# Mutating a nanobody against a bacterial DUF2442 domain-containing protein

The starting design was a nanobody seated against the β-strands of a bacterial DUF2442 domain-containing protein.

Target sequence: MNISDVRPGESAINVFFSEDTLSVDLNDGRTITVPLAWFPRLLHATPGQRENWKICGGGFGIHWPDIDEDLSTAGLLRGAPAPKALSNVA

Starting nanobody: EVQLVESGGGLVQAGGSLRLSCAASGFTVGSTLMGWYRQAPGKQRVVVASINKDGNPIYPDSVKGRFTISRDNAKNTVYLQMNSLKPEDTAVYYCAKLRTSPDSKIHWGQGTQVTVSS

In silico complex, binder last:
Amino acid sequence: MNISDVRPGESAINVFFSEDTLSVDLNDGRTITVPLAWFPRLLHATPGQRENWKICGGGFGIHWPDIDEDLSTAGLLRGAPAPKALSNVA
Amino acid sequence: EVQLVESGGGLVQAGGSLRLSCAASGFTVGSTLMGWYRQAPGKQRVVVASINKDGNPIYPDSVKGRFTISRDNAKNTVYLQMNSLKPEDTAVYYCAKLRTSPDSKIHWGQGTQVTVSS
């Protein structure tokens, strides 16, 4: 059986940045760090825009309303870069 | 040394109110991102309120309109006002100083129990 669902311990509790990384703390104690360059809207955002994140999806999503960016903890945990984070499908 | 000390938890009947306090030391609450979290038995620890440096609060839908995060920078204290409490709000509530860089860590308080009886 192929189970690709997020697990209960994989909800986001914090988001922070370095000069070139995005990091997300999970409620099971892990931290996921990925290159900021994977997310151009975040890369070019101001510090205030980056800080204005909201936890959504019961902890499994992160939304930045100022730049209309969304990430999932499932996507981050797979470790696959999402160079096409935008979808042109309406 | 960063310390967070929660108080104000207890037993309350459904429909009641509680005000949690988080006295902070070792840093200034107004200069960082602060949050309130809860963990019910058998459940994950989840955010119920946060407040950024600008004082802007964020709430999940489950508590929006019932819970209010605030801070008093002069007392270096963060509050969670909980109104219209429901049995599903029963949990250990934690105050947290969230990290803003890789060189720091999340600091958690010891937690305070909130029990809402039906």

Residues are numbered sequentially along each chain, without an antibody scheme. In the binder's CDR3 loop, Arg99 formed a salt bridge with target Asp25, hydrogen-bonded to Thr31, lay against Phe16 and bonded through its backbone to Asn14. Binder Leu98 rested on target Asn14, Pro102 on Phe16, and Ile106 on Ile13 and Asp25.

In CDR2, Ile58 met target Lys54. The framework also took part: Tyr37 and Trp108 contacted target Ile13, Val47 met Ile55, and Gln44 and Arg45 reached Asn27. All structures here were modeled, and all binding outcomes were predicted from them rather than measured.

## R99Q + S101W

For R99Q + S101W, the prediction was worse binding. The variant could not be placed reliably, so its contacts were unknown. Glutamine lacks the charge that paired with target Asp25, a plausible cost, although the bulky tryptophan could also have contributed.

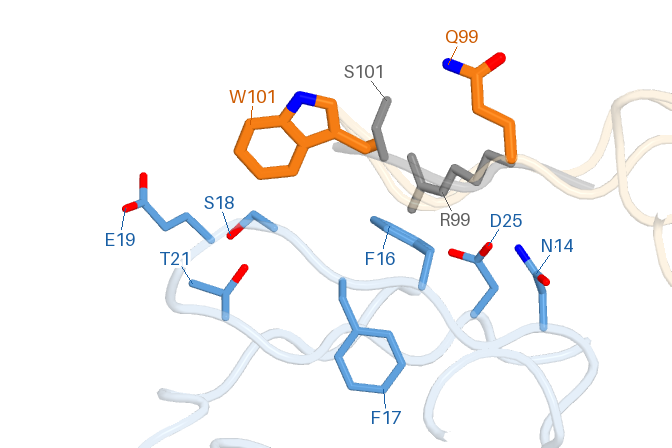
R99Q + S101W overlaid on the parent's pose, with old side chains gray, new ones orange and target residues, including Phe16 and Asp25, blue. These views use one predicted model apiece and draw its polar contacts as dashes; the description keeps to bonds found in a majority of the models.

## T100F + S101Y

When T100F + S101Y was introduced into the parent, predicted binding weakened. Binder Thr100 had only grazed target Phe16 and Phe17, and Ser101 had grazed Phe16. Aromatic rings might have extended those contacts, but no dependable pose emerged, perhaps because the loop could not accommodate both.

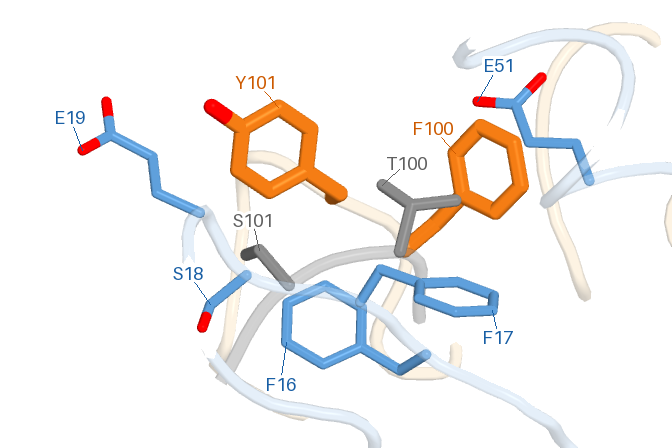
T100F + S101Y near target Phe16, Phe17 and Ser18.

## L33N

The computed effect of L33N was neutral. This CDR1 leucine had brushed target Asn14 and Trp53, whereas asparagine hydrogen-bonded to Asn14. The binder shifted, gaining CDR2 packing on target Ile13, Trp53 and Ile55 while losing framework contacts from Tyr37 and Val47. Gains and losses apparently canceled, and the mutation was not kept.

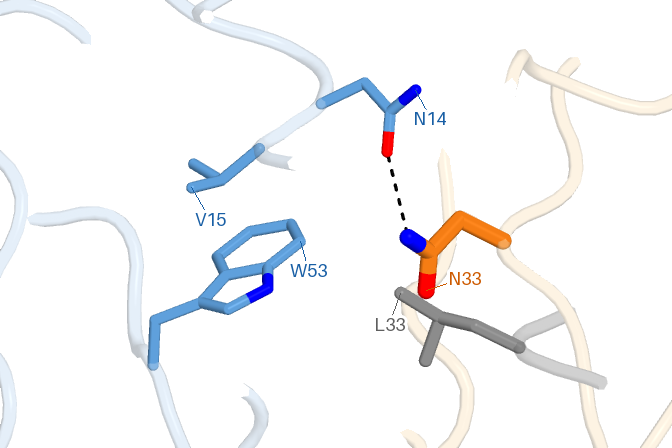
L33N beside target Asn14, Val15 and Trp53.

## T100S + I106R

A binder carrying T100S + I106R was expected to lose affinity. Serine removed only a methyl group from a marginal contact, while arginine put a long, charged chain where isoleucine had met target Ile13 and Asp25. Disrupted hydrophobic packing was a reasonable suspect, but there was no reliable pose to confirm it.

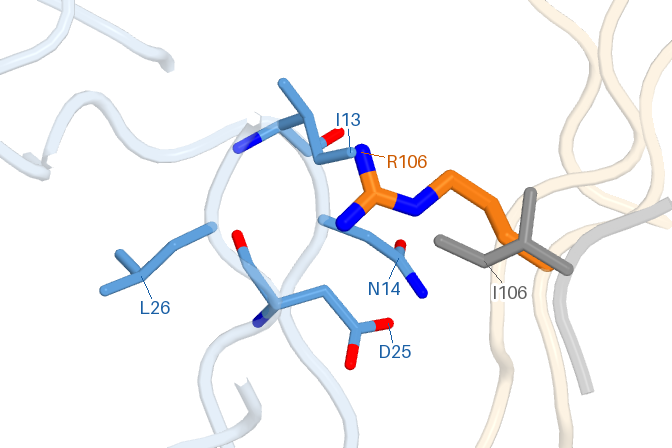
I106R overlaid on the parent's pose near target Ile13 and Asp25.

## R99L + P102W

Calculations indicated that R99L + P102W disfavored complex formation. Leucine cannot reproduce arginine's polar bonds to target Asp25 and Thr31, and tryptophan is much larger than the proline that sat against Phe16. The variant's placement was uncertain, and either mutation could have been responsible.

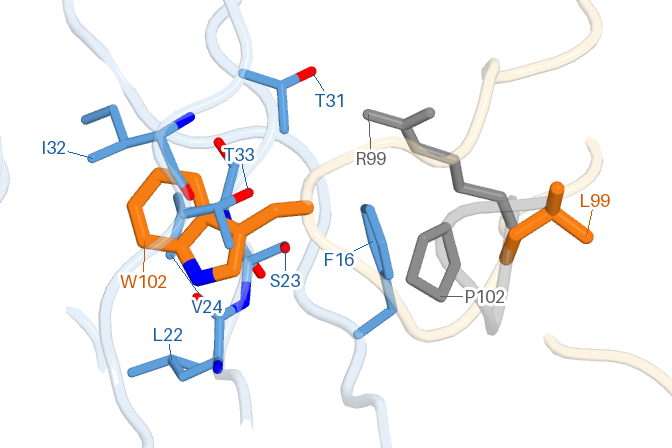
R99L + P102W overlaid on the parent's pose near target Phe16, Ser23 and Thr31.

## R99S

With R99S, modeled binding came out weaker than the parent's. This single mutation, which left no settled pose, showed that Arg99 mattered in itself. Serine is uncharged and probably too short to span target Phe16, Asp25 and Thr31.

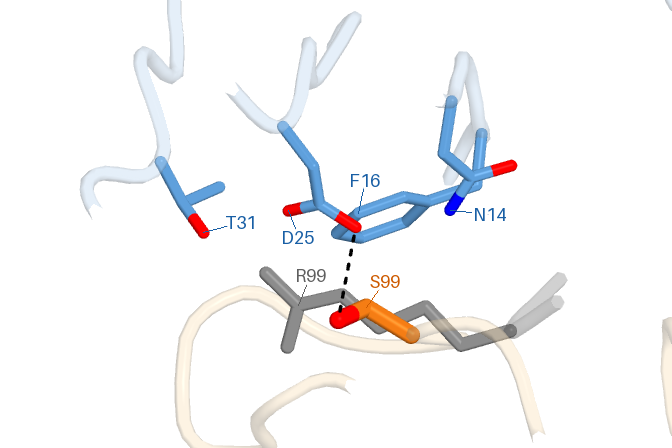
R99S with target Asn14, Phe16, Asp25 and Thr31.

## S101W + P102W

For S101W + P102W, the computed verdict was worse binding. Two compact binder residues beside target Phe16 became tryptophans, and no trustworthy pose was found even with Arg99 intact. Crowding, or the loss of proline's constraint on the loop, may have been the cause.

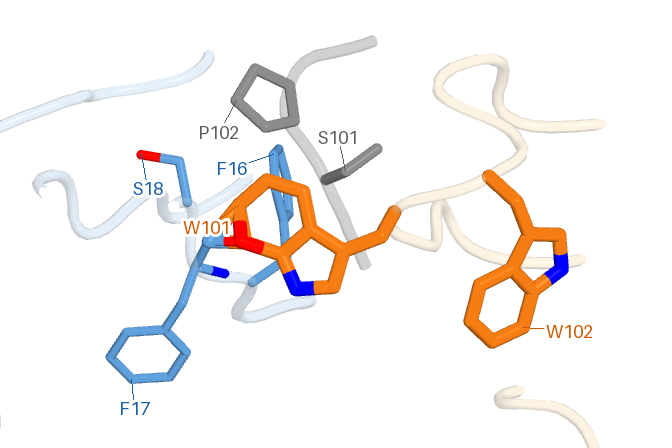
S101W + P102W near target Phe16, Phe17 and Ser18.

## T32V

Introducing T32V into the parent weakened predicted binding. Thr32 in CDR1 had made no consistent target contact, and exchanging its hydroxyl for a methyl left the pose uncertain. The contacts did not explain this result.

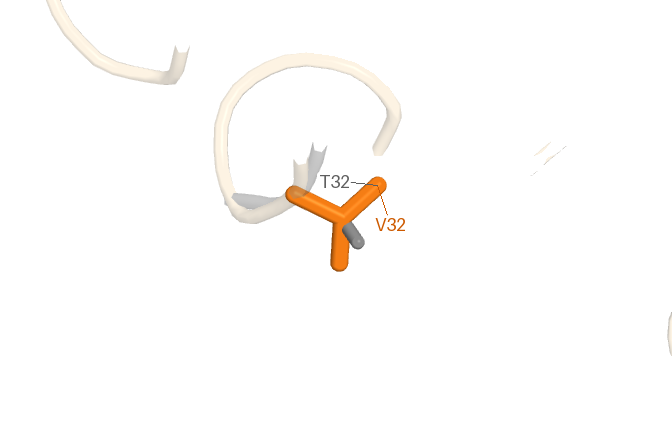
T32V overlaid on the parent's pose, with no target residue close enough to draw.

## D54N + I58N

The predicted effect of D54N + I58N was favorable for binding. In CDR2, Asp54 had lacked a steady partner, but Asn54 hydrogen-bonded to and packed against target Asn52. Binder position 58 moved from target Lys54 to Ile55.

The pose shifted, letting the binder's own Asn52 engage target Trp53 and bringing Leu33 against target Asn14. Framework Tyr37 and Val47 released target Ile13 and Ile55. Removing a negative charge may have eased the approach toward target Glu51, though neither mutation was tested alone. This variant became the parent.

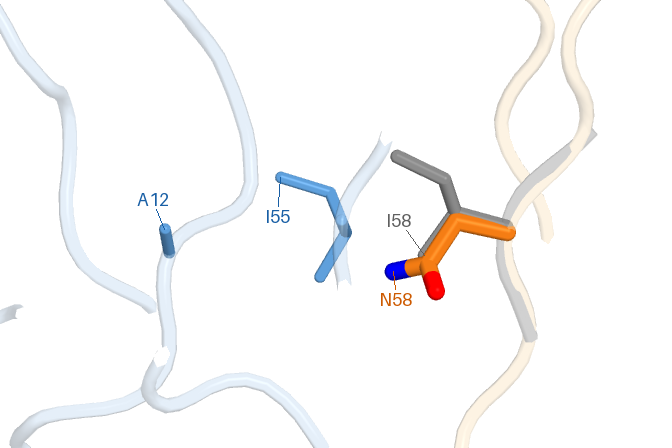
I58N near target Ala12 and Ile55, with the old binder overlaid on the new pose.

## L33N with Asn54 and Asn58 present

With L33N added to this parent, affinity was expected to rise. Leucine's packing on target Asn14 and Trp53 gave way to a hydrogen bond with Asn14, and binder Pro102 gained contact with target Ser18. The same mutation had been neutral earlier, so context mattered. Here the framework contacts it had displaced were already gone, and the bond presumably came at less cost. L33N was carried forward.

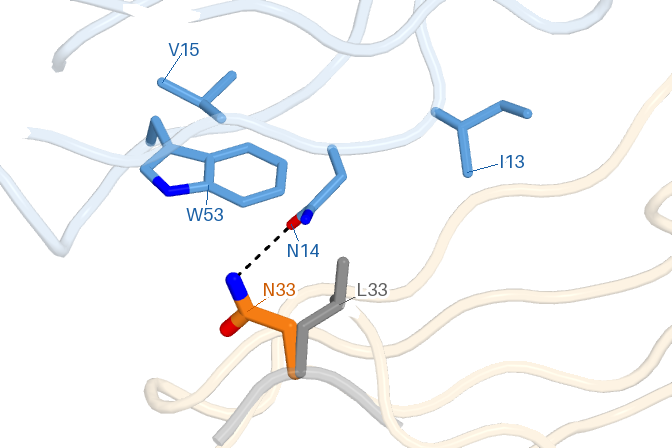
L33N among target Ile13, Asn14, Val15 and Trp53.

## N58V + P102Y

Calculations indicated that N58V + P102Y strongly disfavored the complex. Valine preserved the contact with target Ile55, but tyrosine lost proline's packing on Phe16 and Ser18. Hydrogen bonds from binder Arg99 to target Thr31 and from Asn56 to Trp53 also disappeared, and new bonds from binder Ser50 and Ser101 did not compensate. The contacts pointed toward P102Y without isolating it.

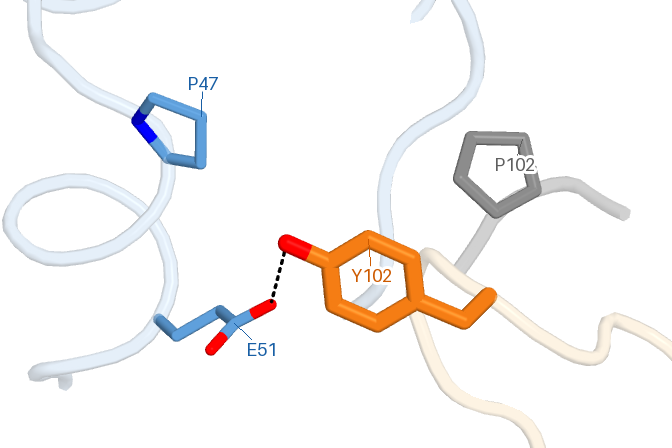
P102Y with target Pro47 and Glu51, the old binder overlaid on the new pose.

## N52Y + R99P

With N52Y + R99P, predicted binding came out far weaker than the parent's. Binder Asn52 had held target Trp53, and without a credible pose the tyrosine's role was unknown. Proline removed arginine's charge and backbone NH, probably undermining the bonds around target Asp25 and Asn14.

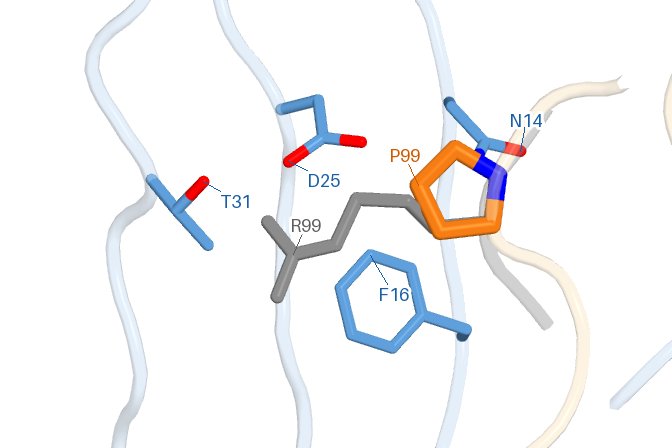
R99P overlaid on the parent's pose near target Asn14, Phe16, Asp25 and Thr31.

## N52Y + T100S

For N52Y + T100S, the prediction was better binding. Where binder Asn52 had engaged only target Trp53, tyrosine packed against Ile13, Trp53 and Ile55 and hydrogen-bonded to the Ile13 backbone. A ring tipped with a hydroxyl suits such a hydrophobic patch with an accessible backbone edge.

Binder Asn33 gained a bond to the backbone of target Val15, and Asn54 traded its packing on target Asn52 for bonds to the Glu51 and Trp53 backbones. Ser100 remained as peripheral as threonine, making tyrosine the likelier contributor and R99P the likelier cause of the preceding loss. Both N52Y and T100S passed into the parent.

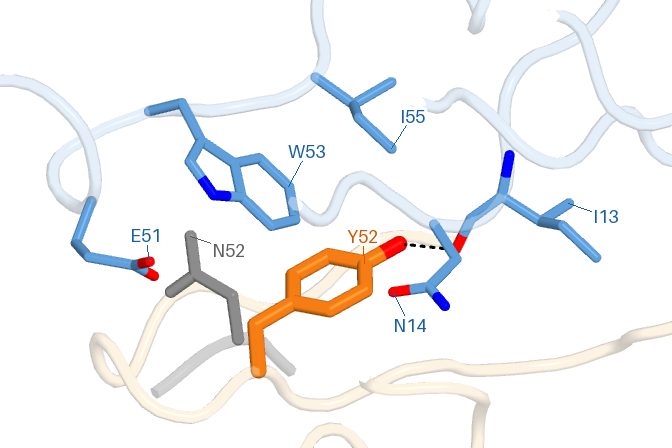
N52Y with target Ile13, Trp53 and Ile55.

## N33Q + N54H

When N33Q + N54H was introduced, modeled binding weakened greatly. Gln33 lay against target Trp53 instead of bonding to Asn14 and Val15, while His54 lost the backbone bonds and merely skimmed target Glu51. The binder shifted, pulling Tyr52 off target Ile13 and Ile55. Polarity alone seemed insufficient without asparagine's length and geometry.

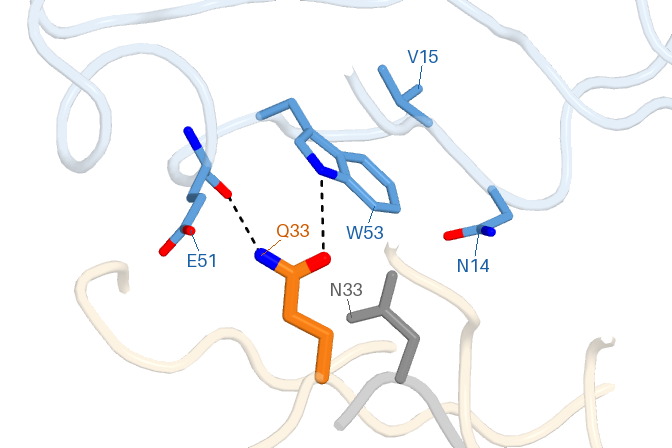
N33Q near target Asn14, Val15 and Trp53.

## Y52L + S101V

The computed effect of Y52L + S101V was strongly unfavorable. Leucine, lacking both ring and hydroxyl, touched target Asn52 and Trp53 but lost Ile13 and Ile55. The pose shifted and restored some original framework contacts, while binder Asn33 and Asn54 lost hydrogen bonds. Val101 only grazed target Phe16, as serine had, so position 52 was the more probable cause.

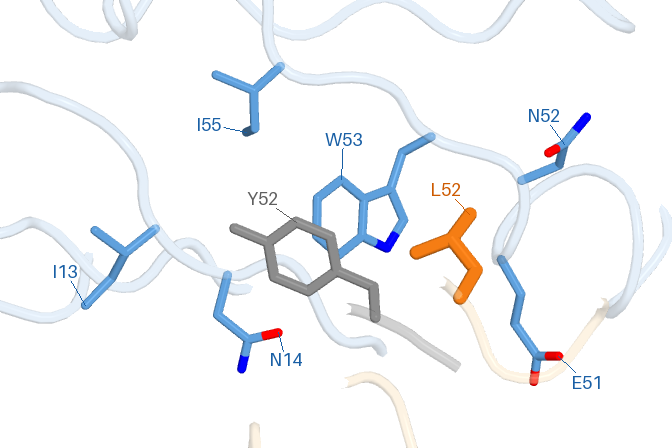
Y52L with target Ile13, Asn52, Trp53 and Ile55.

## N56K

In a binder carrying N56K, affinity was expected to fall. This CDR2 asparagine had hydrogen-bonded to the backbone of target Trp53. Lysine instead bonded to target Asn52 and lay against Lys54. The lost backbone bond and the neighboring positive charges were both plausible penalties.

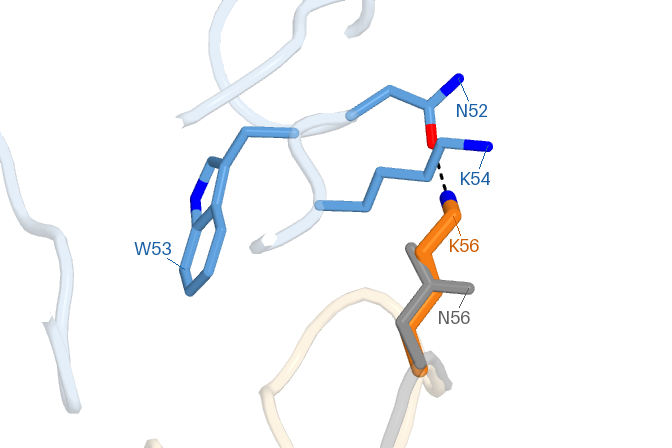
N56K beside target Asn52, Trp53 and Lys54.

## R99G + P102A

Calculations indicated that R99G + P102A greatly disfavored complex formation. Glycine removed the side chain that had reached target Phe16, Asp25 and Thr31, and alanine replaced the ring resting on Phe16. Both mutations probably loosened CDR3 as well, but the variant could not be positioned with any certainty.

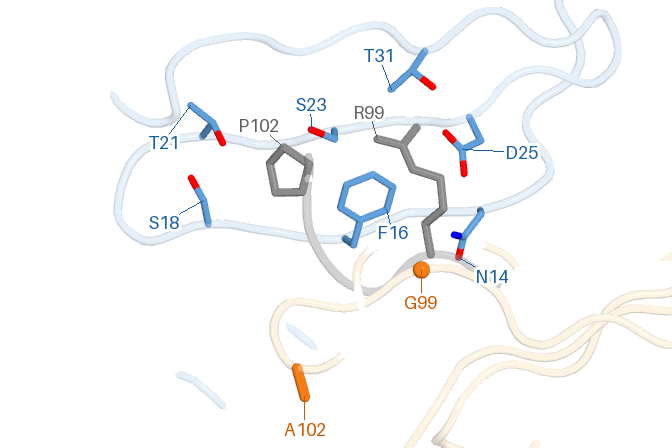
R99G + P102A overlaid on the parent's pose near target Phe16, Asp25 and Thr31.

## T32N

With T32N, predicted binding came out about equal to the parent's. Neither residue contacted the target steadily, and the parent was retained. Alongside T32V, this hinted that CDR1 preferred a polar residue here, although the two were tested in different parents.

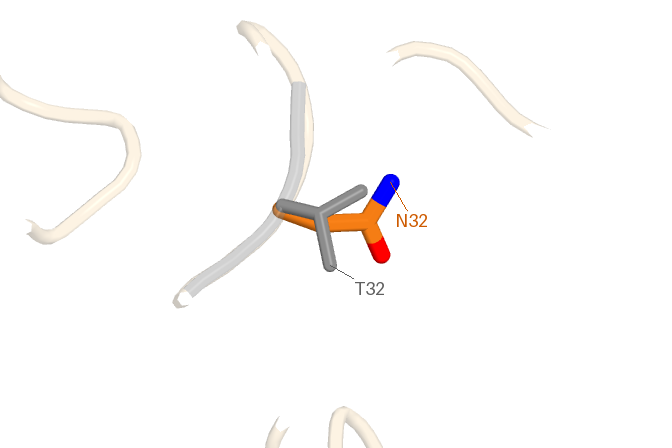
T32N, with no target residue near enough to draw.

## N54I + R99H

For N54I + R99H, the prediction was much worse binding. Isoleucine lay against target Asn52 but gave up the bonds to the Glu51 and Trp53 backbones. Histidine still met target Asn14 and Phe16, but lost Thr31 and offered Asp25 a hydrogen bond in place of a salt bridge. Binder Asn33, Asn56 and Pro102 also lost contacts, while Ser101 gained a bond to the target Phe17 backbone. Either mutation could have contributed.

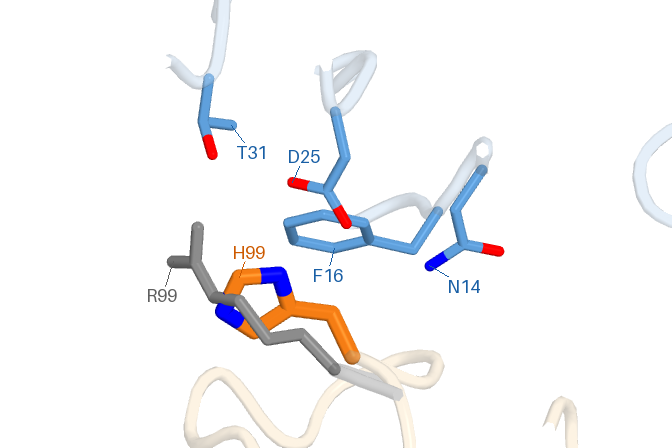
R99H with target Asn14, Phe16, Asp25 and Thr31.

## The final design and what this target wants

The best design carried L33N + N52Y + D54N + I58N + T100S. It was predicted to bind far better than the starting nanobody, and its interface was modeled with confidence.

Final nanobody: EVQLVESGGGLVQAGGSLRLSCAASGFTVGSTNMGWYRQAPGKQRVVVASIYKNGNPNYPDSVKGRFTISRDNAKNTVYLQMNSLKPEDTAVYYCAKLRSSPDSKIHWGQGTQVTVSS

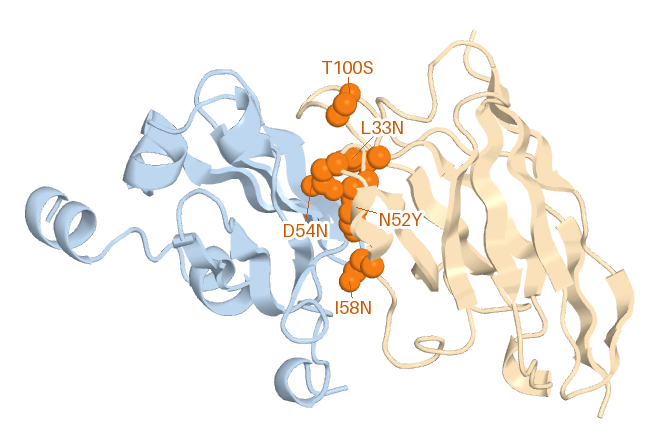
The final complex, with the target pale blue, the binder pale orange and the side chains that differ from the start as orange spheres.

In CDR3, the predictions favored arginine at binder position 99, long and charged enough to cross target Phe16 and pair with Asp25, and a compact proline at 102 against Phe16. In CDR2, they favored tyrosine at 52 over target Ile13, Trp53 and Ile55. Short, neutral amides suited binder positions 33, 54 and 56, where asparagines bonded to target Asn14 and the backbones of Val15, Glu51 and Trp53. Binder Val47, Lys53, Asn58 and Leu98 supplied the surrounding packing.

The predictions disfavored every variant that replaced Arg99 or Pro102 or put aromatic bulk at binder positions 100 to 102, as well as lysine at 56 and valine at 32. Because many mutations came in pairs, the firmest guidance came from the single ones: arginine at 99, asparagine at 56 and, once D54N + I58N was present, asparagine at 33.